# Antibody mutations against a DUF2188 domain protein, trial by trial

The surface covered here is a strand edge and two neighbouring loops on a DUF2188 domain-containing protein from Actinomycetes. It mixes an acidic turn, some basic residues and one exposed leucine. The binder is an antibody Fv, heavy plus light.

Target: MAKGDVSTYNDDGVWKSKVEGSSRAAHAGGTKAEQQAVGKKMAQERGVEHTIRKLDGTVGEKNSYGNDPNPPRG

Starting design: VH: EVKLDETGGGLVQPGRPMKLSCVASGFDFSLYNMNWVRQSPEKGLEWVAQIFTKSDDYETYYSDSVKGRFTISRDDSKSSVYLQMNNLRVEDMGIYYCTGSYSGIQYWGQGTSVTVSS VL: DVVMTQTPLSLPVSLGDQASISCRSSQSNLDDRDFIDRRWYLQKPGQSPKVLIYKDSNRASGVPDRFSGSGSGTDFTLKISRVEAEDLGVYFCSQKFGAPSTFGGGTKLEIK

In silico complex, binder last:
Amino acid sequence: MAKGDVSTYNDDGVWKSKVEGSSRAAHAGGTKAEQQAVGKKMAQERGVEHTIRKLDGTVGEKNSYGNDPNPPRG
Amino acid sequence: EVKLDETGGGLVQPGRPMKLSCVASGFDFSLYNMNWVRQSPEKGLEWVAQIFTKSDDYETYYSDSVKGRFTISRDDSKSSVYLQMNNLRVEDMGIYYCTGSYSGIQYWGQGTSVTVSS
Amino acid sequence: DVVMTQTPLSLPVSLGDQASISCRSSQSNLDDRDFIDRRWYLQKPGQSPKVLIYKDSNRASGVPDRFSGSGSGTDFTLKISRVEAEDLGVYFCSQKFGAPSTFGGGTKLEIK
């Protein structure tokens, strides 16, 4: 179950990033690379994992930011 | 007016090839992921293949029942998507629909009939 | 592979009745549920399927509010509050996760 981790994924032709388990609006748009950068920033700011999903919905990459002692300035 | 027009269906013997075409109009074809979906009385609706857009490197995905036999392709300059079907089997017969999908919007063509019979 | 079990196979009704159609996915991966797009389609005789509901509960453009969708866990449901003659046909559920789509076997909504 999601614990506030961030996912970047393709939703019907639109790349999005969202906090897992949240009903909040996703960040959306751009290329995979552009939205992956958005999702990375979200995960770094929250100190959580960032999952990047492939076009078939499967996990392509996971990156952990849980030990970041110097979070990005807000 | 949105329109997806499938052609190329008909009668074919098992083991033979057939190519389906779909010409789109009335929307920005280049933004849409394109699919083939087939329907038979015995198996209902089955997704067959999807091709993504240029920004997603035209990646393709196939159902397990057709992998290695079918090839989906697109030509954005002609607003067209194709399905090359090789080594056709009786279980491939049905109505083949061309569909386009983008951001919650989905369009379906009228379908083209494929009959696989000896 | 994901299997979609749709019930009932046939649903006889009188006009004005409430109708309810259910679909269950064999998928049990709870981590992936937020990314699954579950849909309902109506196919009238001689026509291609048309989307009624997407992402569990969103009505497609032009779909009357007598159609509603809901979902919980691996189950999702279509309800029609008052069946009209134009609602008759075959209903399909589906789920989309990335590229693959999987469809239910269909439910024929017909007059008693």

Numbering runs sequentially along each chain, so it won't match the usual antibody schemes.

On the target, the acidic patch is Asp11 and Asp12, with Gly13, Val14 and Trp15 following. Tyr9, Lys18 and Arg53 lie to one side, Leu55, Asp56 and Gly57 to another. In the starting model, heavy Phe52, Asp56, Glu59 and Tyr61 gather around Leu55, and heavy Ser101 to Gly104 follow the Asp12 turn. Light Arg39, Lys55 and Lys96 pair with the two aspartates, while light Phe35 lies along Tyr9.

Every structure and every verdict below comes from computation; nobody has measured binding for any of these designs.

## Trial 1

The mutations are heavy Asn33Glu and light Arg33Tyr/Phe35Ala/Gly98Ile. Heavy Asn33 only grazes target Asp12 and Gly13, and light Arg33 has no lasting contact. Light Phe35 packs against Ser7, Tyr9, Lys18 and Arg53, while light Gly98 skims the Leu55 loop.

The predicted outcome of this set is a loss of binding to the target. The modelled binder settles in a different place: heavy Glu33 hydrogen-bonds to Trp15 and the backbone of Lys32, light Tyr33 packs on Ala28, and light Ala35 and Ile98 make only passing contacts. Alanine is probably too small to replace what the phenylalanine ring covered. The starting design stays the working design.

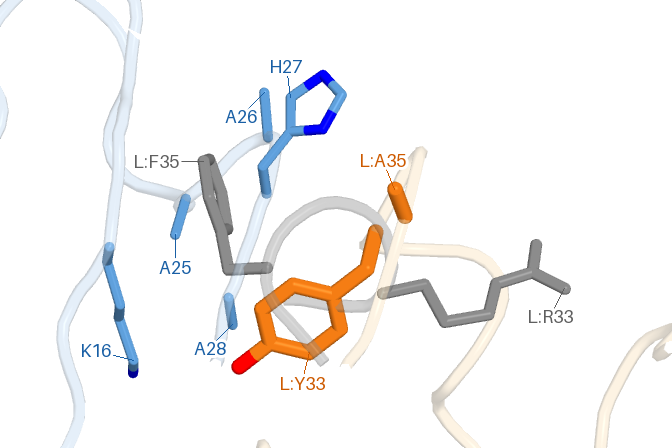
Light Phe35Ala and Arg33Tyr near target Lys16, Ala25, Ala26, His27 and Ala28, with old side chains in gray, new ones in orange and target residues in blue; the old binder is laid onto the new pose. In every panel, a dashed line is a polar contact in that particular model; the text goes by what most predictions agree on, which may be fewer bonds.

## Trial 2

Here the mutations are heavy Phe52Leu and light Asp31Met/Phe35Trp/Phe97His. Heavy Phe52 packs on target Leu55, light Phe35 covers the Tyr9 and Arg53 area, light Phe97 sits on Gly57, and light Asp31 grazes Met1 and Arg53.

It seems that this variant binds the target far less strongly than the working design, as predicted. The model finds no pose it trusts, so there are no new contacts to read. Three aromatic positions change at once, and the cause can't be assigned to any one of them. None of the mutations is kept.

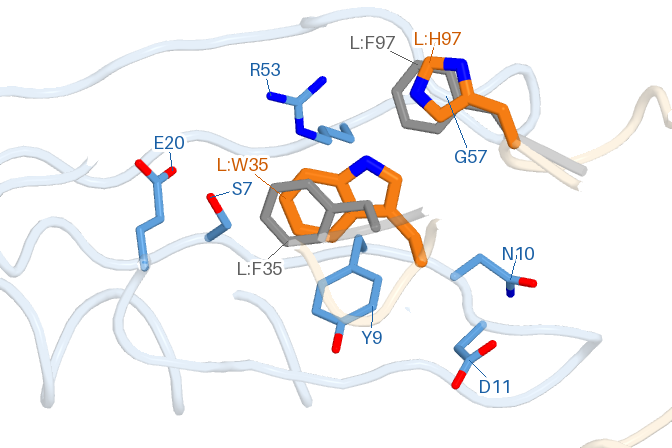
Light Phe35Trp and Phe97His, laid onto the earlier design's pose, near target Ser7, Tyr9, Asn10, Asp11, Glu20, Arg53 and Gly57.

## Trial 3

The pair is heavy Ser103Asn and light Asp34Pro. Heavy Ser103 holds target Asp12 through its own backbone. Light Asp34 merely skims Lys18 and Gly21.

The Ser103Asn/Asp34Pro variant binds the target better, probably, going by the prediction. Heavy Asn103 keeps the backbone hydrogen bonds to Asp12 and adds packing on Val14. Light Pro34 packs on Tyr9 and Arg53, with a backbone hydrogen bond to Lys18. Nearby, light Asp32 gains a backbone hydrogen bond to Arg53, and light Phe35 swaps Arg53 for Asp11. A plausible reason is the extra packing at both sites, though the two mutations aren't separated. Both carry forward into the working design.

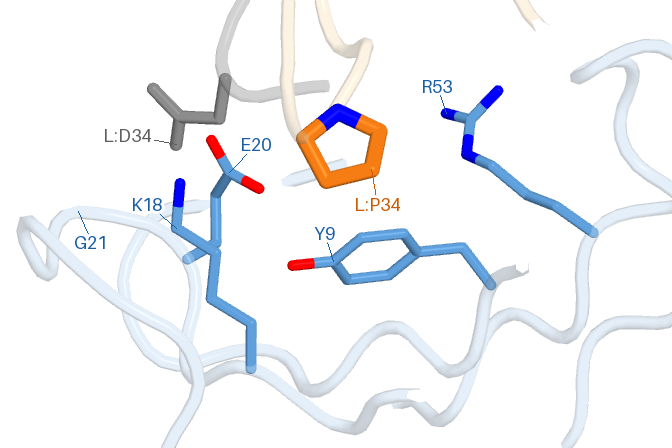
Light Asp34Pro near target Tyr9, Lys18, Glu20, Gly21 and Arg53.

## Trial 4

The mutations are heavy Phe52Tyr/Tyr102Asp/Asn103Gly and light Gly98Asp. In the working design, heavy Phe52 packs on target Leu55, heavy Tyr102 on Gly13 and Val14, and heavy Asn103 on Val14 as well as bonding to Asp12. Light Gly98 skims Leu55, Asp56 and Gly57.

With the working design as the baseline, this set lowers predicted affinity for the target by a wide margin. No trustworthy pose comes out. Two new aspartates beside a target surface that already carries Asp12 and Asp56 would be expected to repel it, which may contribute. The working design is unchanged.

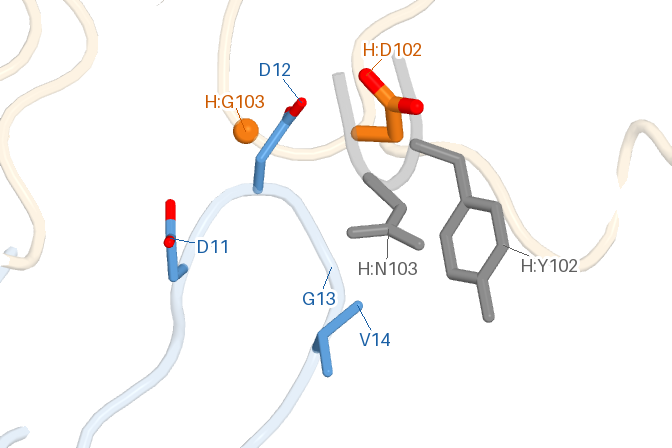
Heavy Tyr102Asp and Asn103Gly, laid onto the earlier design's pose, near target Asp11, Asp12, Gly13 and Val14.

## Trial 5

The mutations are heavy Tyr102Leu and light Asp32Lys/Arg33Leu/Ala99Pro. Heavy Tyr102 packs on target Gly13 and Val14. Light Asp32 packs on Met1 and has a salt bridge and a backbone hydrogen bond to Arg53, light Arg33 sits near that same Arg53 with like charge, and light Ala99 grazes Leu55 and Asp56.

The predicted outcome of this set is no real change in binding to the target. Heavy Leu102 keeps Gly13 but drops Val14, light Lys32 and Leu33 make no lasting contact, and light Pro99 packs on Asp56. Losing both an attraction and a repulsion at Arg53 may roughly cancel. With no gain, the set is not adopted.

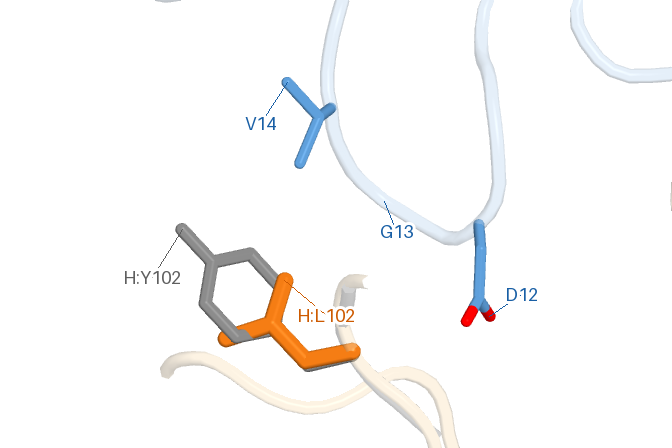
Heavy Tyr102Leu near target Asp12, Gly13 and Val14.

## Trial 6

The mutations are heavy Phe52Thr/Tyr102His and light Pro34Tyr/Phe97Tyr. The two heavy residues pack on target Leu55 and on Gly13 and Val14. Light Pro34 packs on Tyr9 and Arg53 and bonds to Lys18 through its backbone, while light Phe97 skims Asp56.

It seems that this variant binds the target far less strongly than the working design, by prediction. Light Tyr34 does well on paper, with a hydrogen bond to Ser7 and packing on Ser7, Tyr9, Lys18 and Glu20. But heavy Thr52 and His102 now only graze their old partners, and light Tyr97 is no closer than before. The lost heavy-chain packing likely outweighs the light-chain gain. Nothing carries forward.

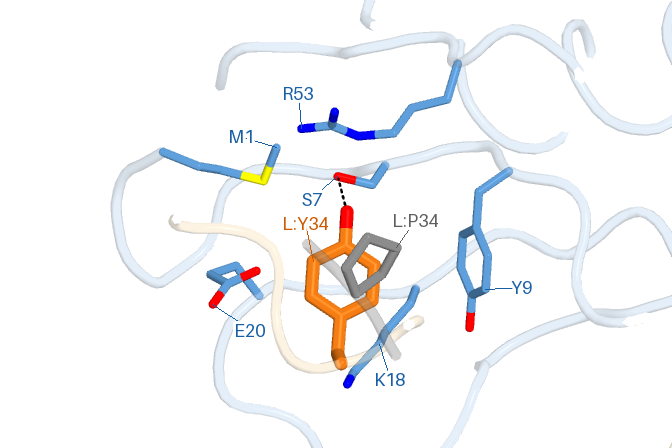
Light Pro34Tyr near target Met1, Ser7, Tyr9, Lys18, Glu20 and Arg53.

## Trial 7

The mutations are heavy Phe52Tyr and light Phe35Gln/Lys96Arg/Pro100Phe. Heavy Phe52 packs on target Leu55, light Phe35 on Tyr9, Asn10 and Asp11. Light Lys96 forms a salt bridge with Asp12, and light Pro100 has no lasting contact.

This variant binds the target better, probably, according to the model. Heavy Tyr52 stays on Leu55. Light Gln35 packs on Tyr9, Arg53 and Gly57, and its side chain hydrogen-bonds to the backbone of Lys54. Light Arg96 pairs with Asp11 and packs on Asp12, and light Phe100 packs on Asp56. Light Pro34 loses its bond to Lys18. The added polar and aromatic contacts fit the gain, but no single mutation can claim it. All four join the working design.

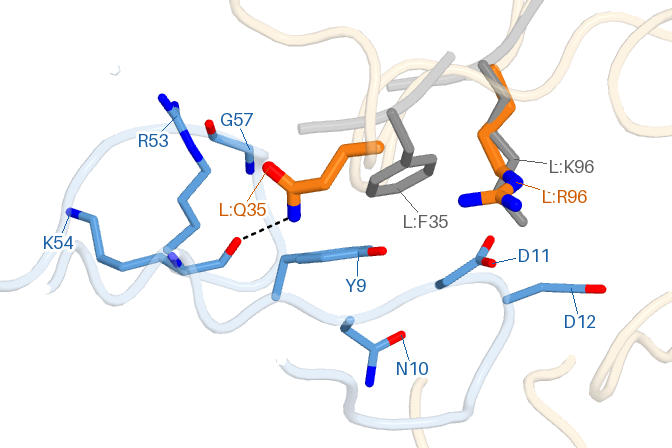
Light Phe35Gln and Lys96Arg near target Tyr9, Asn10, Asp11, Asp12, Arg53, Lys54 and Gly57, with the old binder laid onto the new pose.

## Trial 8

The mutations are heavy Asn33Ala and light Asp31Glu/Gln35Phe/Arg96Lys. The last two restore earlier residues. Heavy Asn33 grazes target Asp12 and Gly13, light Asp31 touches nothing steadily, and light Gln35 and Arg96 make the contacts just described.

With the working design as the baseline, this set lowers predicted affinity for the target. Light Phe35 packs on Ser7, Tyr9 and Arg53 but can't replace glutamine's hydrogen bond, and light Lys96 moves its salt bridge back to Asp12. Heavy Ser101 and Asn103 each lose a hydrogen bond to Asp12. Fewer polar contacts probably explain the drop. The working design stands.

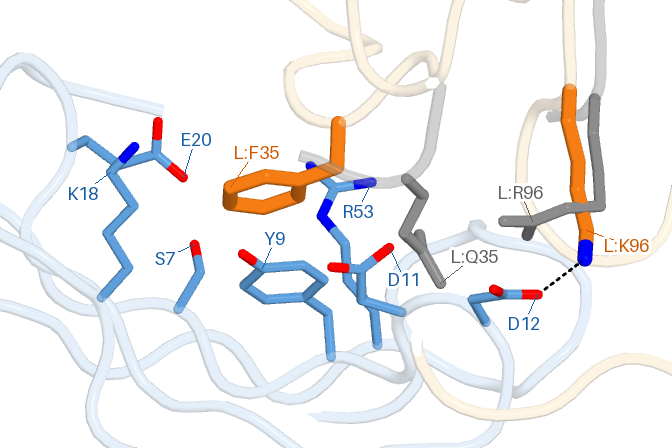
Light Gln35Phe and Arg96Lys near target Ser7, Tyr9, Asp11, Asp12, Lys18, Glu20 and Arg53.

## Trial 9

The mutations are heavy Tyr52His/Asp56Ser/Ser101Ala and light Arg39Lys. Heavy Tyr52 and Asp56 pack on target Leu55, and Asp56 also hydrogen-bonds to Trp15. Heavy Ser101 hydrogen-bonds to Asp12, and light Arg39 has a salt bridge with it.

The predicted outcome of this set is a large loss of binding to the target. The model offers no reliable pose. Alanine has no side-chain polar group to replace serine's, which may be part of it, but four anchors change together. None is kept.

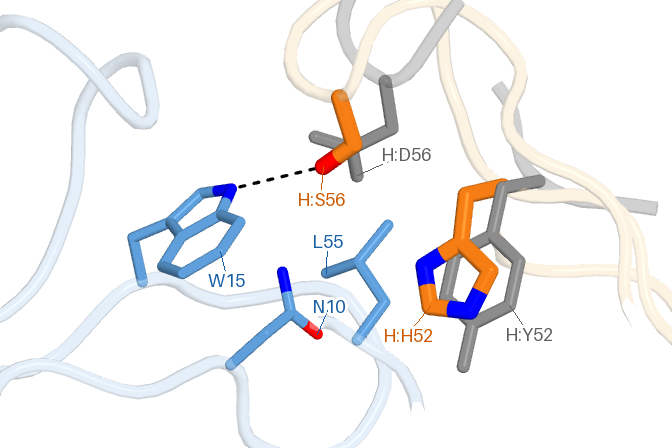
Heavy Asp56Ser and Tyr52His near target Asn10, Trp15 and Leu55.

## Trial 10

The mutations are heavy Tyr52Phe and light Asp32Val/Pro34Val/Ala99Glu. Heavy Tyr52 packs on target Leu55, light Asp32 now only grazes Arg53, light Pro34 packs on Tyr9, and light Ala99 shares a backbone-to-backbone hydrogen bond with Leu55.

It seems that this variant binds the target less strongly than the working design, as modelled. Heavy Phe52 keeps Leu55, and light Val34 packs on Tyr9 and Lys18. Light Glu99 loses the backbone bond and sits by Asp56, while light Gln35 loses Arg53 and its bond to Lys54. Like charge at Glu99 is a likely contributor. The working design is unchanged.

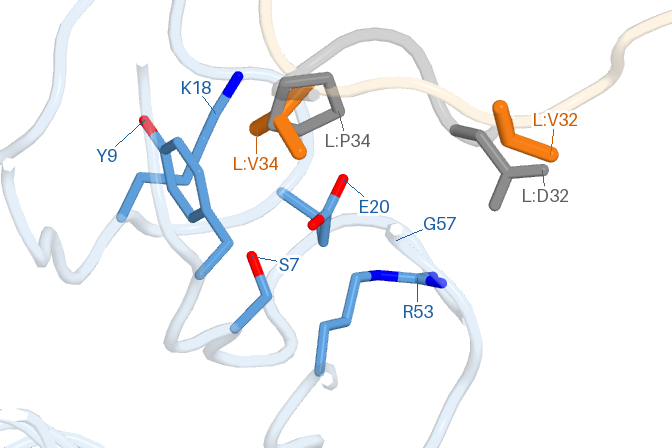
Light Pro34Val and Asp32Val near target Ser7, Tyr9, Lys18, Glu20, Arg53 and Gly57.

## Trial 11

The pair is heavy Tyr52Glu and light Gln35Arg. Heavy Tyr52 packs on target Leu55; light Gln35 packs on Tyr9, Arg53 and Gly57 and bonds to the backbone of Lys54.

The Tyr52Glu/Gln35Arg variant binds the target far worse, probably, on the computed evidence. No dependable pose emerges. Glutamate is a poor match for a leucine, and a new arginine would face Arg53, so charge may hurt at both sites. Neither mutation is adopted.

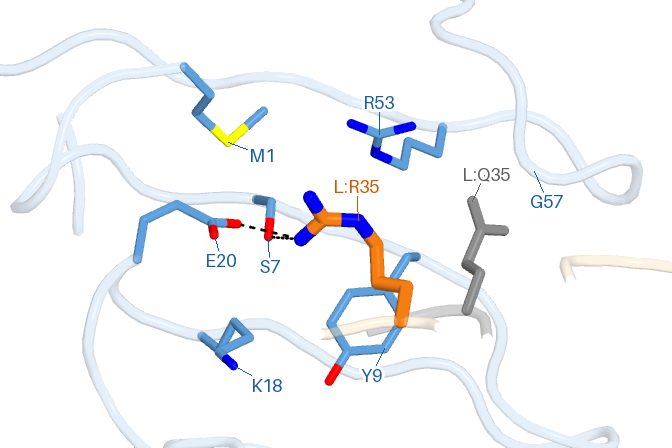
Light Gln35Arg near target Met1, Ser7, Tyr9, Lys18, Glu20, Arg53 and Gly57.

## Trial 12

Both mutations are in the third heavy loop: Tyr102Phe/Asn103Tyr. Heavy Tyr102 packs on target Gly13 and Val14. Heavy Asn103 packs on Val14 and bonds to Asp12 through its backbone.

With the working design as the baseline, Tyr102Phe/Asn103Tyr lowers predicted affinity for the target sharply. Yet heavy Phe102 keeps its packing, and heavy Tyr103 keeps the Asp12 bonds while adding packing on Asp11 and Lys16 and a hydrogen bond to Lys16. The contacts don't explain this result. The working design stays.

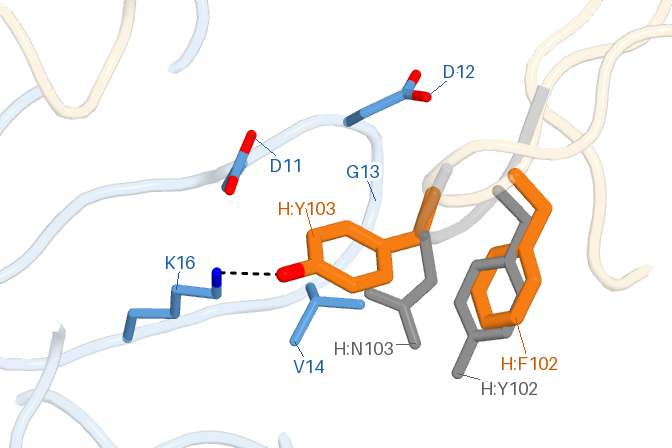
Heavy Asn103Tyr and Tyr102Phe near target Asp11, Asp12, Gly13, Val14 and Lys16.

## Trial 13

Heavy Asn103Tyr returns, now with light Arg39Pro. Heavy Asn103 has the contacts given above, and light Arg39 has its salt bridge with target Asp12.

The predicted outcome of Asn103Tyr/Arg39Pro is a loss of binding to the target. Heavy Tyr103 makes the same fuller contacts as before, and heavy Tyr52 gains a hydrogen bond to the backbone of Leu55. Light Pro39 touches nothing steadily, and light Gln35 lets go of Tyr9, Arg53 and Lys54. Uncharged proline can't form the salt bridge, a likely part of the loss. Neither mutation is kept.

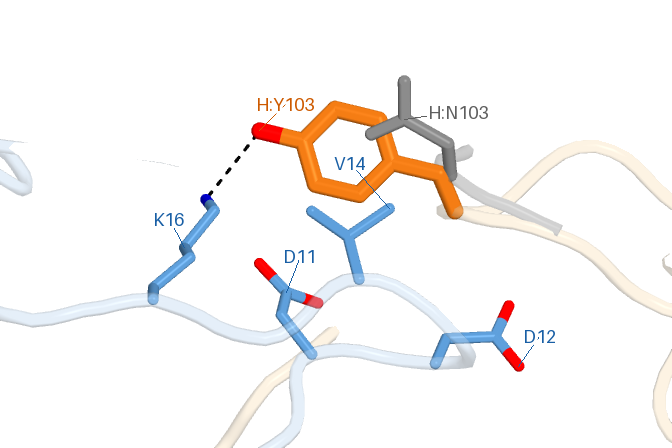
Heavy Asn103Tyr near target Asp11, Asp12, Val14 and Lys16.

## Trial 14

The pair is heavy Tyr52Trp/Ser101Tyr. Heavy Tyr52 packs on target Leu55, and heavy Ser101 hydrogen-bonds to Asp12.

It seems that the Tyr52Trp/Ser101Tyr variant binds the target far less strongly than the working design, by prediction. There is no pose worth reading. Both new side chains are larger, so crowding is possible, though unconfirmed. The working design is unchanged.

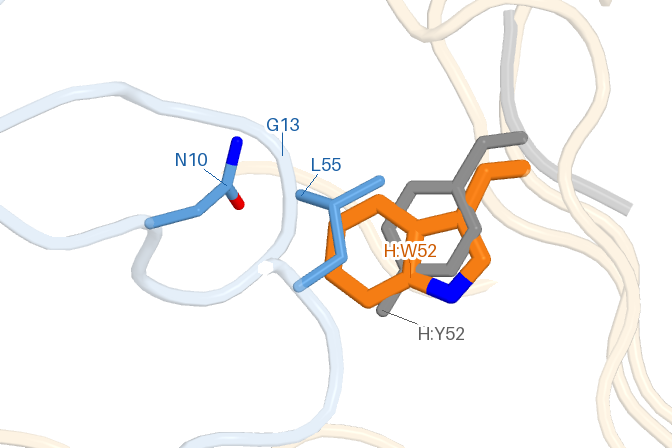
Heavy Tyr52Trp near target Asn10, Gly13 and Leu55.

## Trial 15

The pair is heavy Tyr102Met and light Asp31Tyr. Heavy Tyr102 packs on target Gly13 and Val14, while light Asp31 has no steady contact.

The Tyr102Met/Asp31Tyr variant binds the target far worse, probably, in the model's view. Heavy Met102 only grazes Asp12, light Tyr31 still reaches nothing, and light Gln35 loses its bond to Lys54. The lost packing on Gly13 and Val14 is the likeliest reason. Neither mutation is adopted.

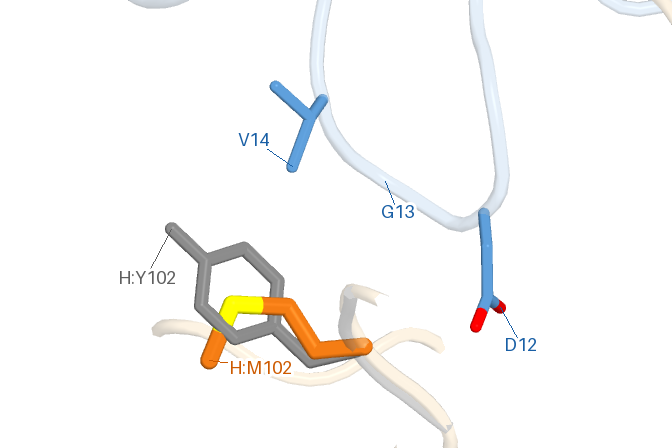
Heavy Tyr102Met near target Asp12, Gly13 and Val14.

## The final design

The best design overall is the one from trial 7, predicted to bind far better than the start. It carries heavy Phe52Tyr/Ser103Asn and light Asp34Pro/Phe35Gln/Lys96Arg/Pro100Phe.

Final design: VH: EVKLDETGGGLVQPGRPMKLSCVASGFDFSLYNMNWVRQSPEKGLEWVAQIYTKSDDYETYYSDSVKGRFTISRDDSKSSVYLQMNNLRVEDMGIYYCTGSYNGIQYWGQGTSVTVSS VL: DVVMTQTPLSLPVSLGDQASISCRSSQSNLDDRPQIDRRWYLQKPGQSPKVLIYKDSNRASGVPDRFSGSGSGTDFTLKISRVEAEDLGVYFCSQRFGAFSTFGGGTKLEIK

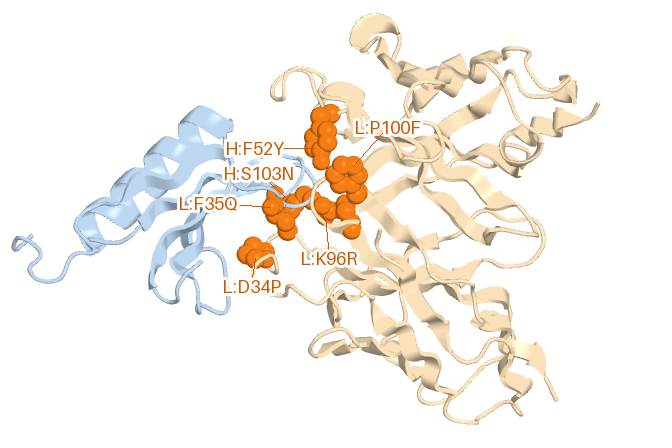
The whole final complex, target in pale blue and binder in pale orange, with the side chains that differ from the start as orange spheres.

## What this target wants from a binder

The predictions favor an aromatic ring at heavy 52, against target Leu55. Tyrosine and phenylalanine both hold that contact, while sets with leucine, threonine, histidine, glutamate or tryptophan there all do much worse. Heavy 102 favors tyrosine on Gly13 and Val14; leucine comes out level in one mixed set, and aspartate, histidine, phenylalanine and methionine appear only in poor ones. Asparagine suits heavy 103, and tyrosine there fails twice despite richer contacts. Keeping heavy Ser101 and Asp56 looks prudent, though neither was tested alone.

On the light chain, the acidic pair Asp11 and Asp12 calls for positive charge at 39, 55 and 96, with arginine at 96 in the best design. Position 35 favors glutamine, which is polar and uncharged, over phenylalanine or arginine. Proline at 34 and phenylalanine at 100 belong to the sets that gained, and a small residue at 99 leaves the backbone bond to Leu55 intact.

What to avoid is new negative charge near Asp12 or Asp56, and new positive charge beside Arg53. Most mutations were tried in groups, so these are leanings to test one at a time.